Researcher: The target is a 4-hydroxybenzoyl-CoA thioesterase from Akkermansia glycaniphila, possibly just one domain, and the site is its active site. The binder is an 80-residue minibinder.

Target sequence: MPPFTHHRRISFYETDAGGIVHFSNYLRFAEEAELQALLSLGLAAYPSPYMLPRVHVEADYHLPLHFNDEIAVEAIFDRIGNSSLHWRFDIRRGGDHCAQVRIVTVRTGKQEENGGFAVVPYTEEEREKFRTLLA

Starting binder: SDISAYPLERGDDELLIAFDQDRNRLVITDSASFPFDFSLPSSIEALAEEALKKGFKLLPKKLTEEEVEERIEKANEAFS

Predicted starting complex, target first:
Amino acid sequence: MPPFTHHRRISFYETDAGGIVHFSNYLRFAEEAELQALLSLGLAAYPSPYMLPRVHVEADYHLPLHFNDEIAVEAIFDRIGNSSLHWRFDIRRGGDHCAQVRIVTVRTGKQEENGGFAVVPYTEEEREKFRTLLA
Amino acid sequence: SDISAYPLERGDDELLIAFDQDRNRLVITDSASFPFDFSLPSSIEALAEEALKKGFKLLPKKLTEEEVEERIEKANEAFS
């Protein structure tokens, strides 16, 4: 079983005129699962002193999603870095593997006056919580 | 081998937004300094326009398919 799964139903406004979900909305589904996974670990305080910029995204699209489909977005880490998280999101409709999204986030402080972002490593306590989602 | 790609730069920051139609694969990579917001737009053209609004400039030469794949591989190594 995957360590974390986010469930949702496809809304009409997420589809085009042909009733098919546009590829960019799959990234939104991954973002929802990311947040829900972090909330489940107690690591998504709001307001947050940190930013979580996404520095790399890959998505493979296998099967289309349609209005009113029920989907499961499975979240797992492929790797936990010092200040980075390497997410894998598998998007399923029943037994069908519809897409896979892979995202790398880096934890930083808020944007500095010089326009840059200082990297803020995770503590060992935080990394230990992340390990409950590790492949 | 039909890849749509938007190679962009802003100072030392590089950003690649690409879609490989043969593989049905989206890649957005090489922007360590670009906070990417997934609530963004419905096309790679719209993603590229968002980058332009944040001060990126489109590179004047279209990258070859090989050059795109090399940048993807390099980014994957950097984050492994």

How do they meet?

Modeller: The binder's third strand pairs with the target strand running from Val55 to Tyr61, while its loops and helices reach the neighbouring sheet and the target's helical Phe23 and Leu27. All structures and outcomes here are computed predictions, not assay measurements.

Researcher: The first candidate has leucine in place of Phe36, which grazes target Arg54, and tyrosines in place of Asn76, hydrogen-bonded to target His56, and Phe79, resting on target Val55, His56 and Val104. Does that improve binding, or is it a liability?

Modeller: It improves predicted binding, and becomes the parent sequence for what follows. Leu36 meets target Val57, Tyr76 covers target His56, His86 and Val104, and Tyr79 lies against target Val55 and Val106. Burying more of the sheet probably helps, though no single mutation can be credited.

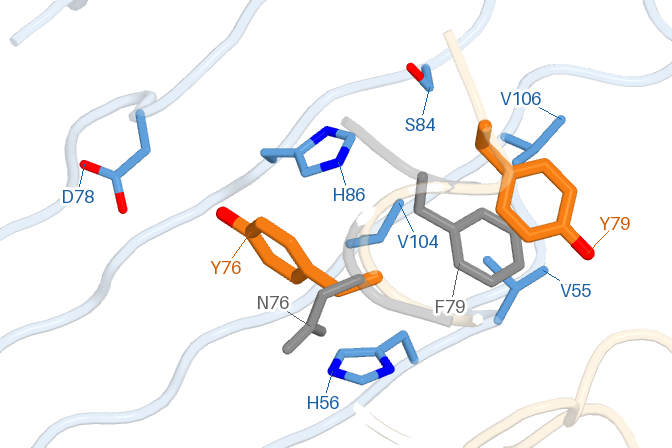
Tyrosines in place of Phe79 and Asn76 near target Val55, His56 and His86, with old side chains gray, new ones orange and target residues blue. These views use one predicted model apiece and draw its polar contacts as dashes; only those that persist from model to model count as bonds in the text.

Researcher: Binder Asp30 makes a backbone hydrogen bond with target Val55. Tell me whether alanine in its place affects binding.

Modeller: It doesn't appear to in the prediction, so the parent stays. The bond survives, as it needs no particular side chain. Binder Pro35 and Leu36 gain contacts with target Pro53 and Arg54, to no evident benefit.

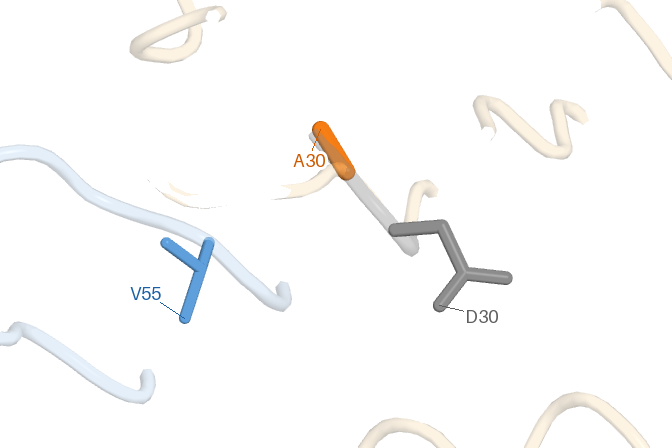
Alanine in place of Asp30, beside target Val55.

Researcher: Rate that alanine together with asparagine in place of Thr29, which hydrogen-bonds to target His56, and leucine in place of Ala32, which skims target Val55.

Modeller: Beneficial, most likely; with better predicted binding, this is the new parent. Asn29 keeps the hydrogen bond, Ala30 touches target Val55, and Leu32 settles among target Pro53, Val55, Val106 and Thr108. Covering that largely nonpolar patch is a plausible cause, though Asn29 may contribute.

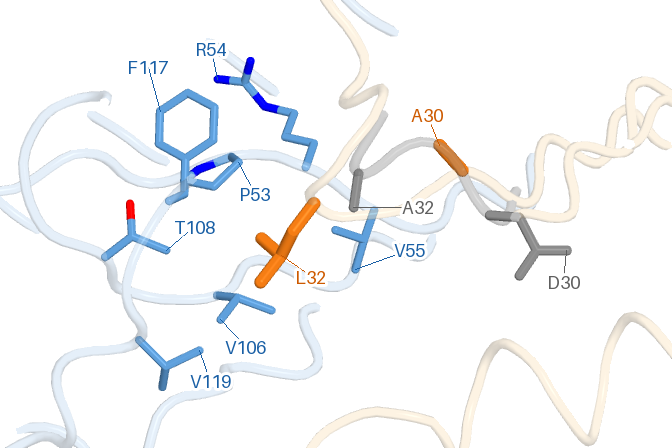
Leucine in place of Ala32 and alanine in place of Asp30, near target Pro53, Val55 and Val106.

Researcher: Binder Ile28 pairs through its backbone with target Val57. Would ordering arginine in its place give me a better binder?

Modeller: No, a far worse one is predicted, with no reliable placement on the target. A long, charged side chain may disturb the strand pairing, but there are no trustworthy contacts to check.

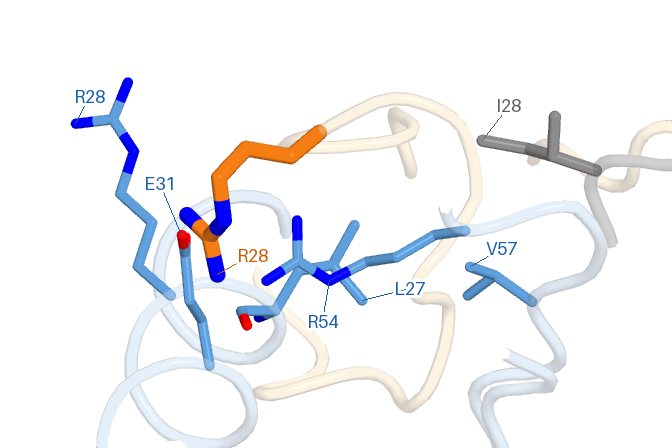
Arginine in place of Ile28, laid onto the earlier pose near target Leu27, Arg54 and Val57.

Researcher: Take tyrosine in place of Ala30, on target Val55; alanine in place of Leu32, on the nonpolar patch; and leucine in place of Pro35, on target Pro53. True or false: the binder becomes weaker.

Modeller: True, much weaker in the prediction. Tyr30 holds target Val55, but Ala32 and Leu35 make no lasting contact, and binder Leu36 loses target Arg54 and Val57. The whole loop seems to loosen, perhaps for want of leucine's reach and proline's stiffness.

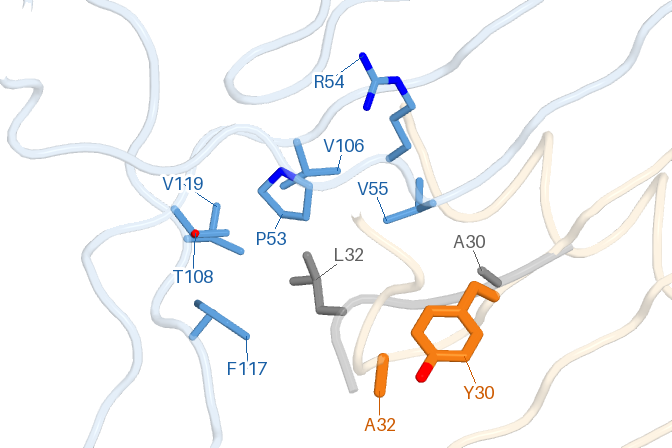
Alanine in place of Leu32 and tyrosine in place of Ala30, near target Pro53, Val55 and Val106.

Researcher: Now alanine in place of Leu26, which touches target Phe23 and pairs with target Ala59; glutamine in place of Asn29, bonded to target His56; and glutamate in place of Ser31, grazing target Val55. True or false: binding strengthens.

Modeller: False; predicted binding gets far weaker. Ala26 keeps the backbone pairing but loses target Phe23, Gln29 drops the hydrogen bond, and Glu31 stays marginal. Either loss could be responsible.

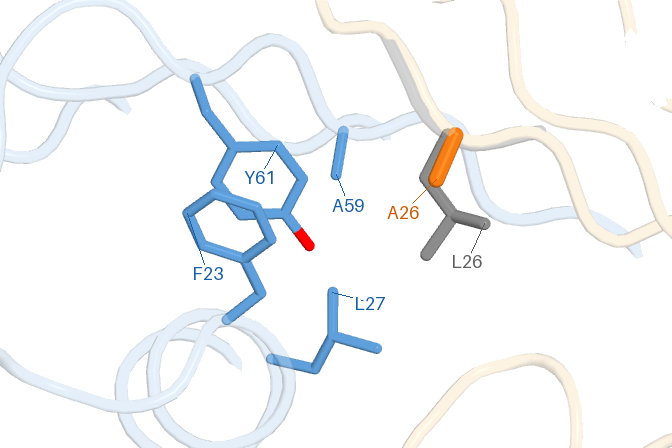
Alanine in place of Leu26, near target Phe23, Leu27 and Ala59.

Researcher: What about methionine in place of Asn24, hydrogen-bonded to target Tyr61; arginine in place of Asn29, bonded to target His56; and phenylalanine in place of Leu36, on target Arg54 and Val57? Improvement or liability?

Modeller: A large predicted liability. Met24 lies against target Tyr61 and Phe36 adds target Leu27, but Met24 keeps only the backbone pairing of its two hydrogen bonds, and Arg29 loses the bond to target His56. Like glutamine, arginine may be too long there.

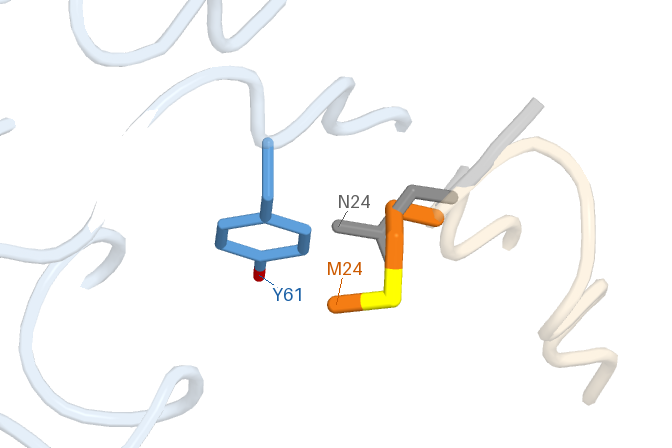
Methionine in place of Asn24, beside target Tyr61.

Researcher: Consider phenylalanine in place of Ala30, on target Val55; tyrosine in place of Leu32, on the nonpolar patch; and tryptophan in place of Leu36, on target Arg54 and Val57. Tell me whether they affect binding.

Modeller: They seem to: predicted binding weakens sharply. Phe30 keeps target Val55, but Tyr32 leaves the patch, Trp36 loses its backbone bond, and binder Phe38 lets go of target Leu27, Arg28 and Glu31. Three rings probably overcrowd this loop.

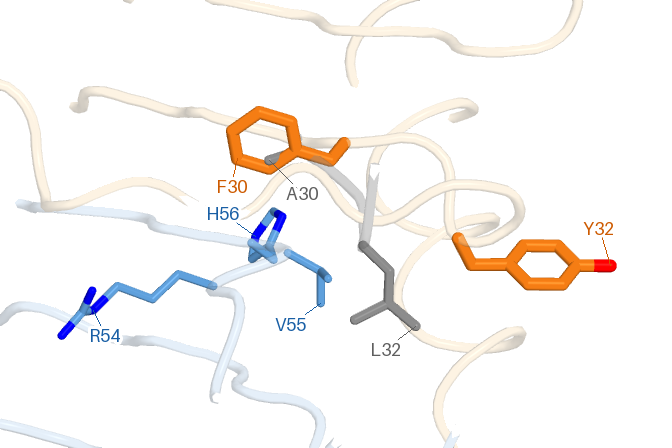
Tyrosine in place of Leu32 and phenylalanine in place of Ala30, near target Arg54, Val55 and His56, with the old binder laid onto the new pose.

Researcher: Rate phenylalanine in place of Leu32, on that same patch; glutamate in place of Tyr76, over target His56, His86 and Val104; and asparagine in place of Tyr79, on target Val55 and Val106.

Modeller: Very harmful, by the prediction. Phe32 only skims target Val55, and Glu76 trades the ring's contacts for a position near the like-charged target Glu58. Asn79 still touches target Val55 and Val104, so I suspect the other two more.

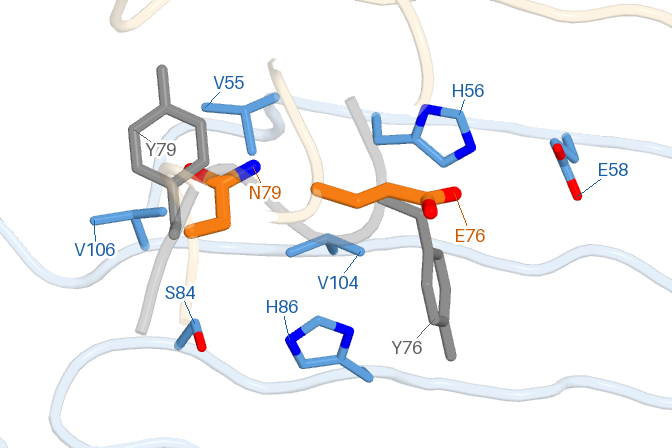
Asparagine in place of Tyr79 and glutamate in place of Tyr76, near target Val55, Glu58 and His86.

Researcher: Binder Ile72 rests against target Glu58. Would ordering valine in its place give me a better binder?

Modeller: Yes, a better one is predicted, and it takes over as the parent sequence. Val72 touches both target His56 and Glu58. The shorter side chain may let the binder's second helix sit more snugly on the sheet.

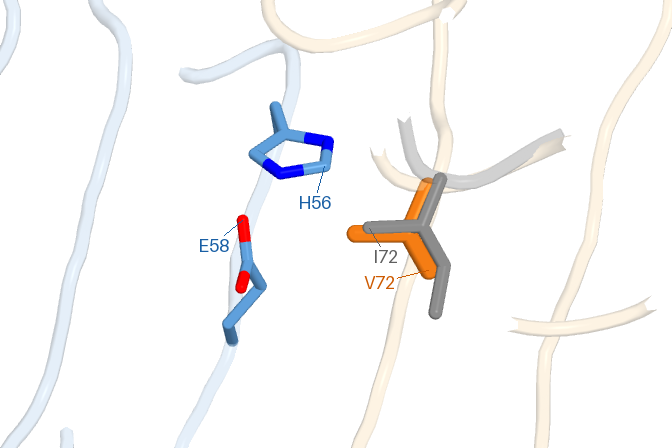
Valine in place of Ile72, beside target His56 and Glu58.

Researcher: Binder Ser43 has no lasting contact with the target. True or false: valine in its place weakens binding.

Modeller: True, predicted binding becomes much weaker, even though Val43 reaches target Ser24 and Leu27. Binder Arg25 also comes near the like-charged target Arg102, but the contacts don't clearly explain so large a drop.

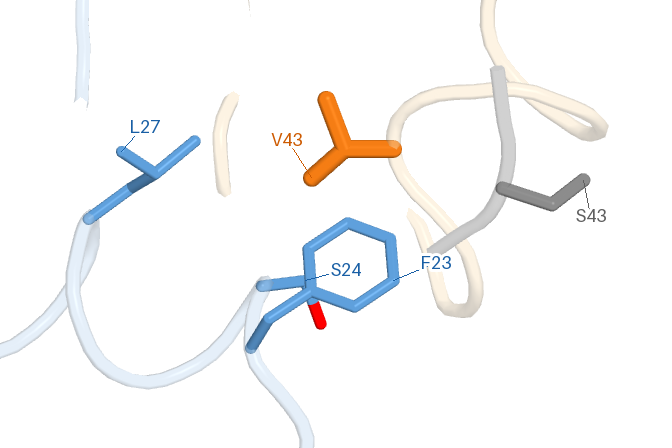
Valine in place of Ser43, near target Phe23, Ser24 and Leu27.

Researcher: Next is methionine in place of Pro35, on target Pro53 and Phe117; tyrosine in place of Val72, on target His56 and Glu58; and glutamate in place of Tyr76, now covering target His56, His86, Arg102 and Val104. True or false: binding strengthens.

Modeller: False; it is predicted to get far weaker. Met35 adds target Met51, but Tyr72 keeps only target His56, Glu76 hardly reaches target His86, and binder Leu36 loses its hold. Uncovering the sheet probably contributes.

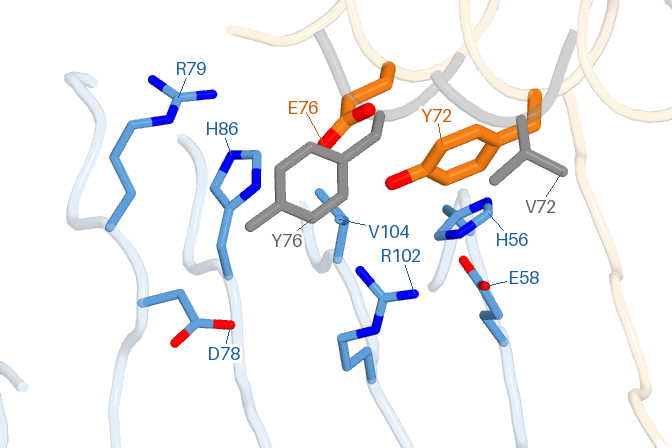
Glutamate in place of Tyr76 and tyrosine in place of Val72, near target His56, Glu58 and His86.

Researcher: Binder Phe38 sits among target Leu27, Glu31, Arg54, Val57 and Ile103, while binder Ser31 and Leu40 only graze target Val55 and Arg28. Do valine in place of Phe38, methionine in place of Ser31 and asparagine in place of Leu40 improve binding, or are they a liability?

Modeller: A serious predicted liability. Val38 makes only glancing contacts, Met31 none that last, and Asn40 stays peripheral. Valine is probably too small to fill the ring's space, although that mutation isn't isolated.

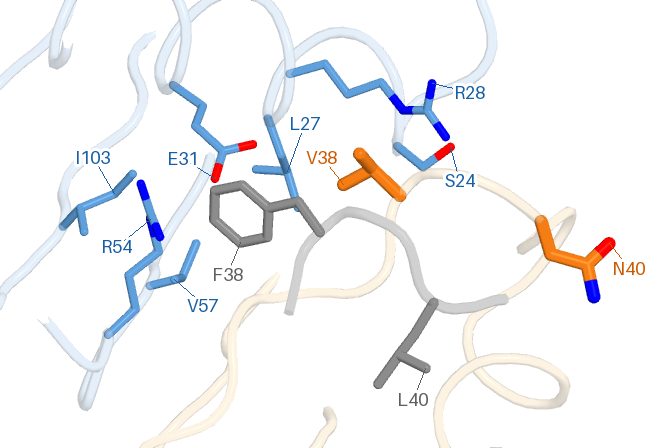
Valine in place of Phe38 and asparagine in place of Leu40, near target Leu27, Arg28 and Glu31.

Researcher: Binder Ser42 brushes target His22, Phe23 and Ser24. Tell me whether asparagine in its place affects binding.

Modeller: It doesn't appear to in the prediction, and the parent is retained. Asn42 just brushes target Ser24, so one small polar residue at the rim seems as good as the other.

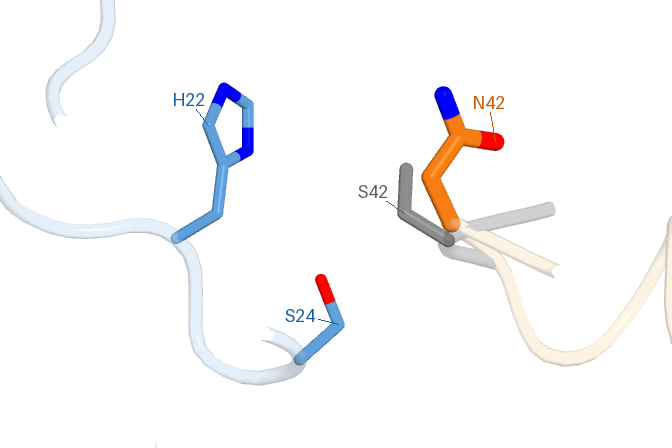
Asparagine in place of Ser42, near target His22 and Ser24.

Researcher: Rate glycine in place of that Ser42, with glutamate in place of Tyr76, on the target's sheet, and glutamine in place of Ser80, hydrogen-bonded to target Ser83.

Modeller: Most likely very harmful to predicted binding. Gly42 and Gln80 form backbone bonds with target His22 and Asn82, but Glu76 again approaches target Glu58, and binder Glu77 loses its salt bridge with target Arg79. Losing the tyrosine is a recurring suspect, though always alongside other mutations.

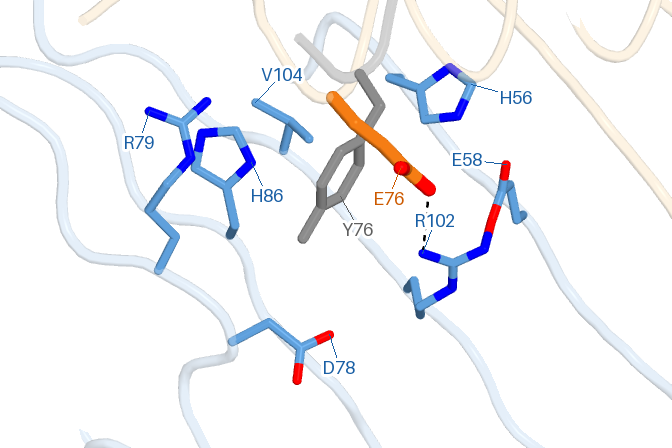
Glutamate in place of Tyr76, near target His56, Glu58 and His86.

Researcher: Would I get a better binder by ordering phenylalanine in place of Leu36, on target Val57; isoleucine in place of Tyr76, on the sheet; and phenylalanine in place of Tyr79, on target Val55, Val104 and Val106?

Modeller: No, a much worse one is predicted. Phe36 adds target Leu27 and Arg54, and Phe79 keeps two of the valines, but Ile76 reaches only target His56. This suggests that the position needs tyrosine's breadth, beyond mere hydrophobicity.

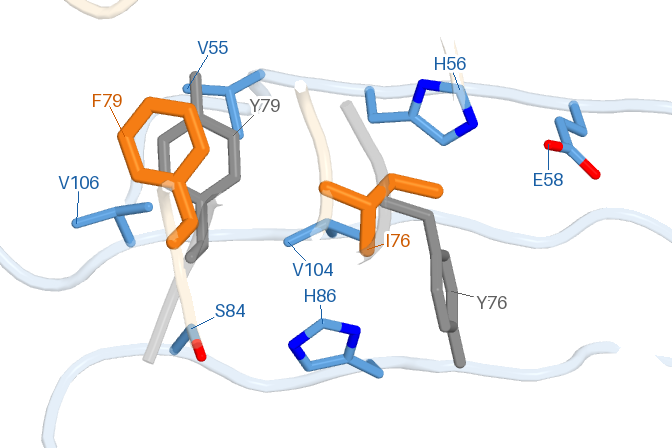
Phenylalanine in place of Tyr79 and isoleucine in place of Tyr76, near target Val55, His56 and His86.

Researcher: Take tyrosine in place of Arg25, salt-bridged to target Glu58 and Asp60; methionine in place of Leu40, grazing target Arg28; and tyrosine in place of Ile44, grazing target Phe23. True or false: the binder becomes weaker.

Modeller: True, far weaker in the prediction, and no dependable binding arrangement emerges. Removing the positive charge beside two acidic residues is a plausible cause, but the other mutations could matter too.

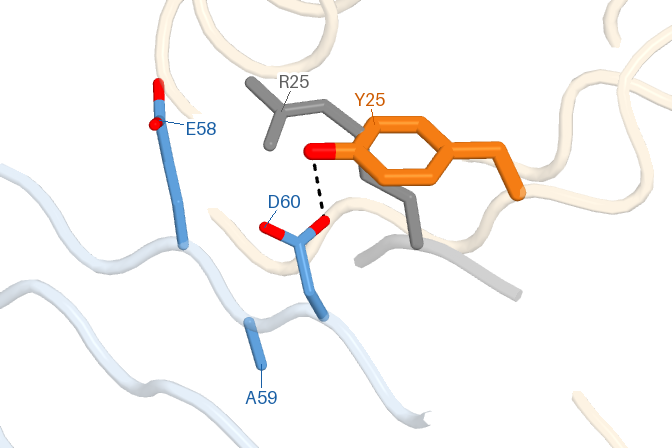
Tyrosine in place of Arg25, near target Glu58, Ala59 and Asp60.

Researcher: Which design comes out best?

Modeller: The one carrying Asn29, Ala30, Leu32, Leu36, Val72, Tyr76 and Tyr79. It is predicted to bind far better than the start, with a confidently modelled interface.

Final binder: SDISAYPLERGDDELLIAFDQDRNRLVINASLSFPLDFSLPSSIEALAEEALKKGFKLLPKKLTEEEVEERVEKAYEAYS

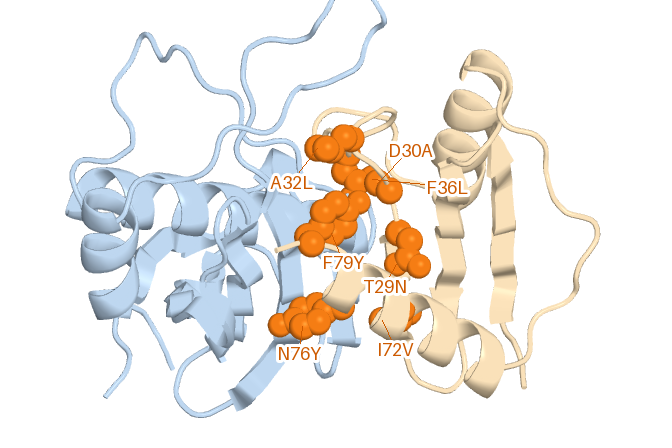
The final complex, with the target pale blue, the binder pale orange and side chains that differ from the start as orange spheres.

Researcher: So what does this target want from a binder?

Modeller: The predictions favor a strand paired along target Val55 to Tyr61, with binder Arg25 facing the acidic residues, hydrophobic Leu26 and Ile28, and a short hydrogen-bonding side chain such as Asn29 at target His56. In the following loop, they favor medium-sized aliphatic residues, Leu32 on the nonpolar patch and Leu36 at target Val57, along with Pro35 and the ring of Phe38. Over the target's sheet, they favor the binder's compact Val72, broad Tyr76 and aromatic Tyr79.

They disfavor arginine at binder position 28, valine at 43, rings at 32 and glutamate or isoleucine at 76, though the evidence at 32 and 76 comes only from combined mutations. Extra contacts alone are no guarantee of better predicted binding.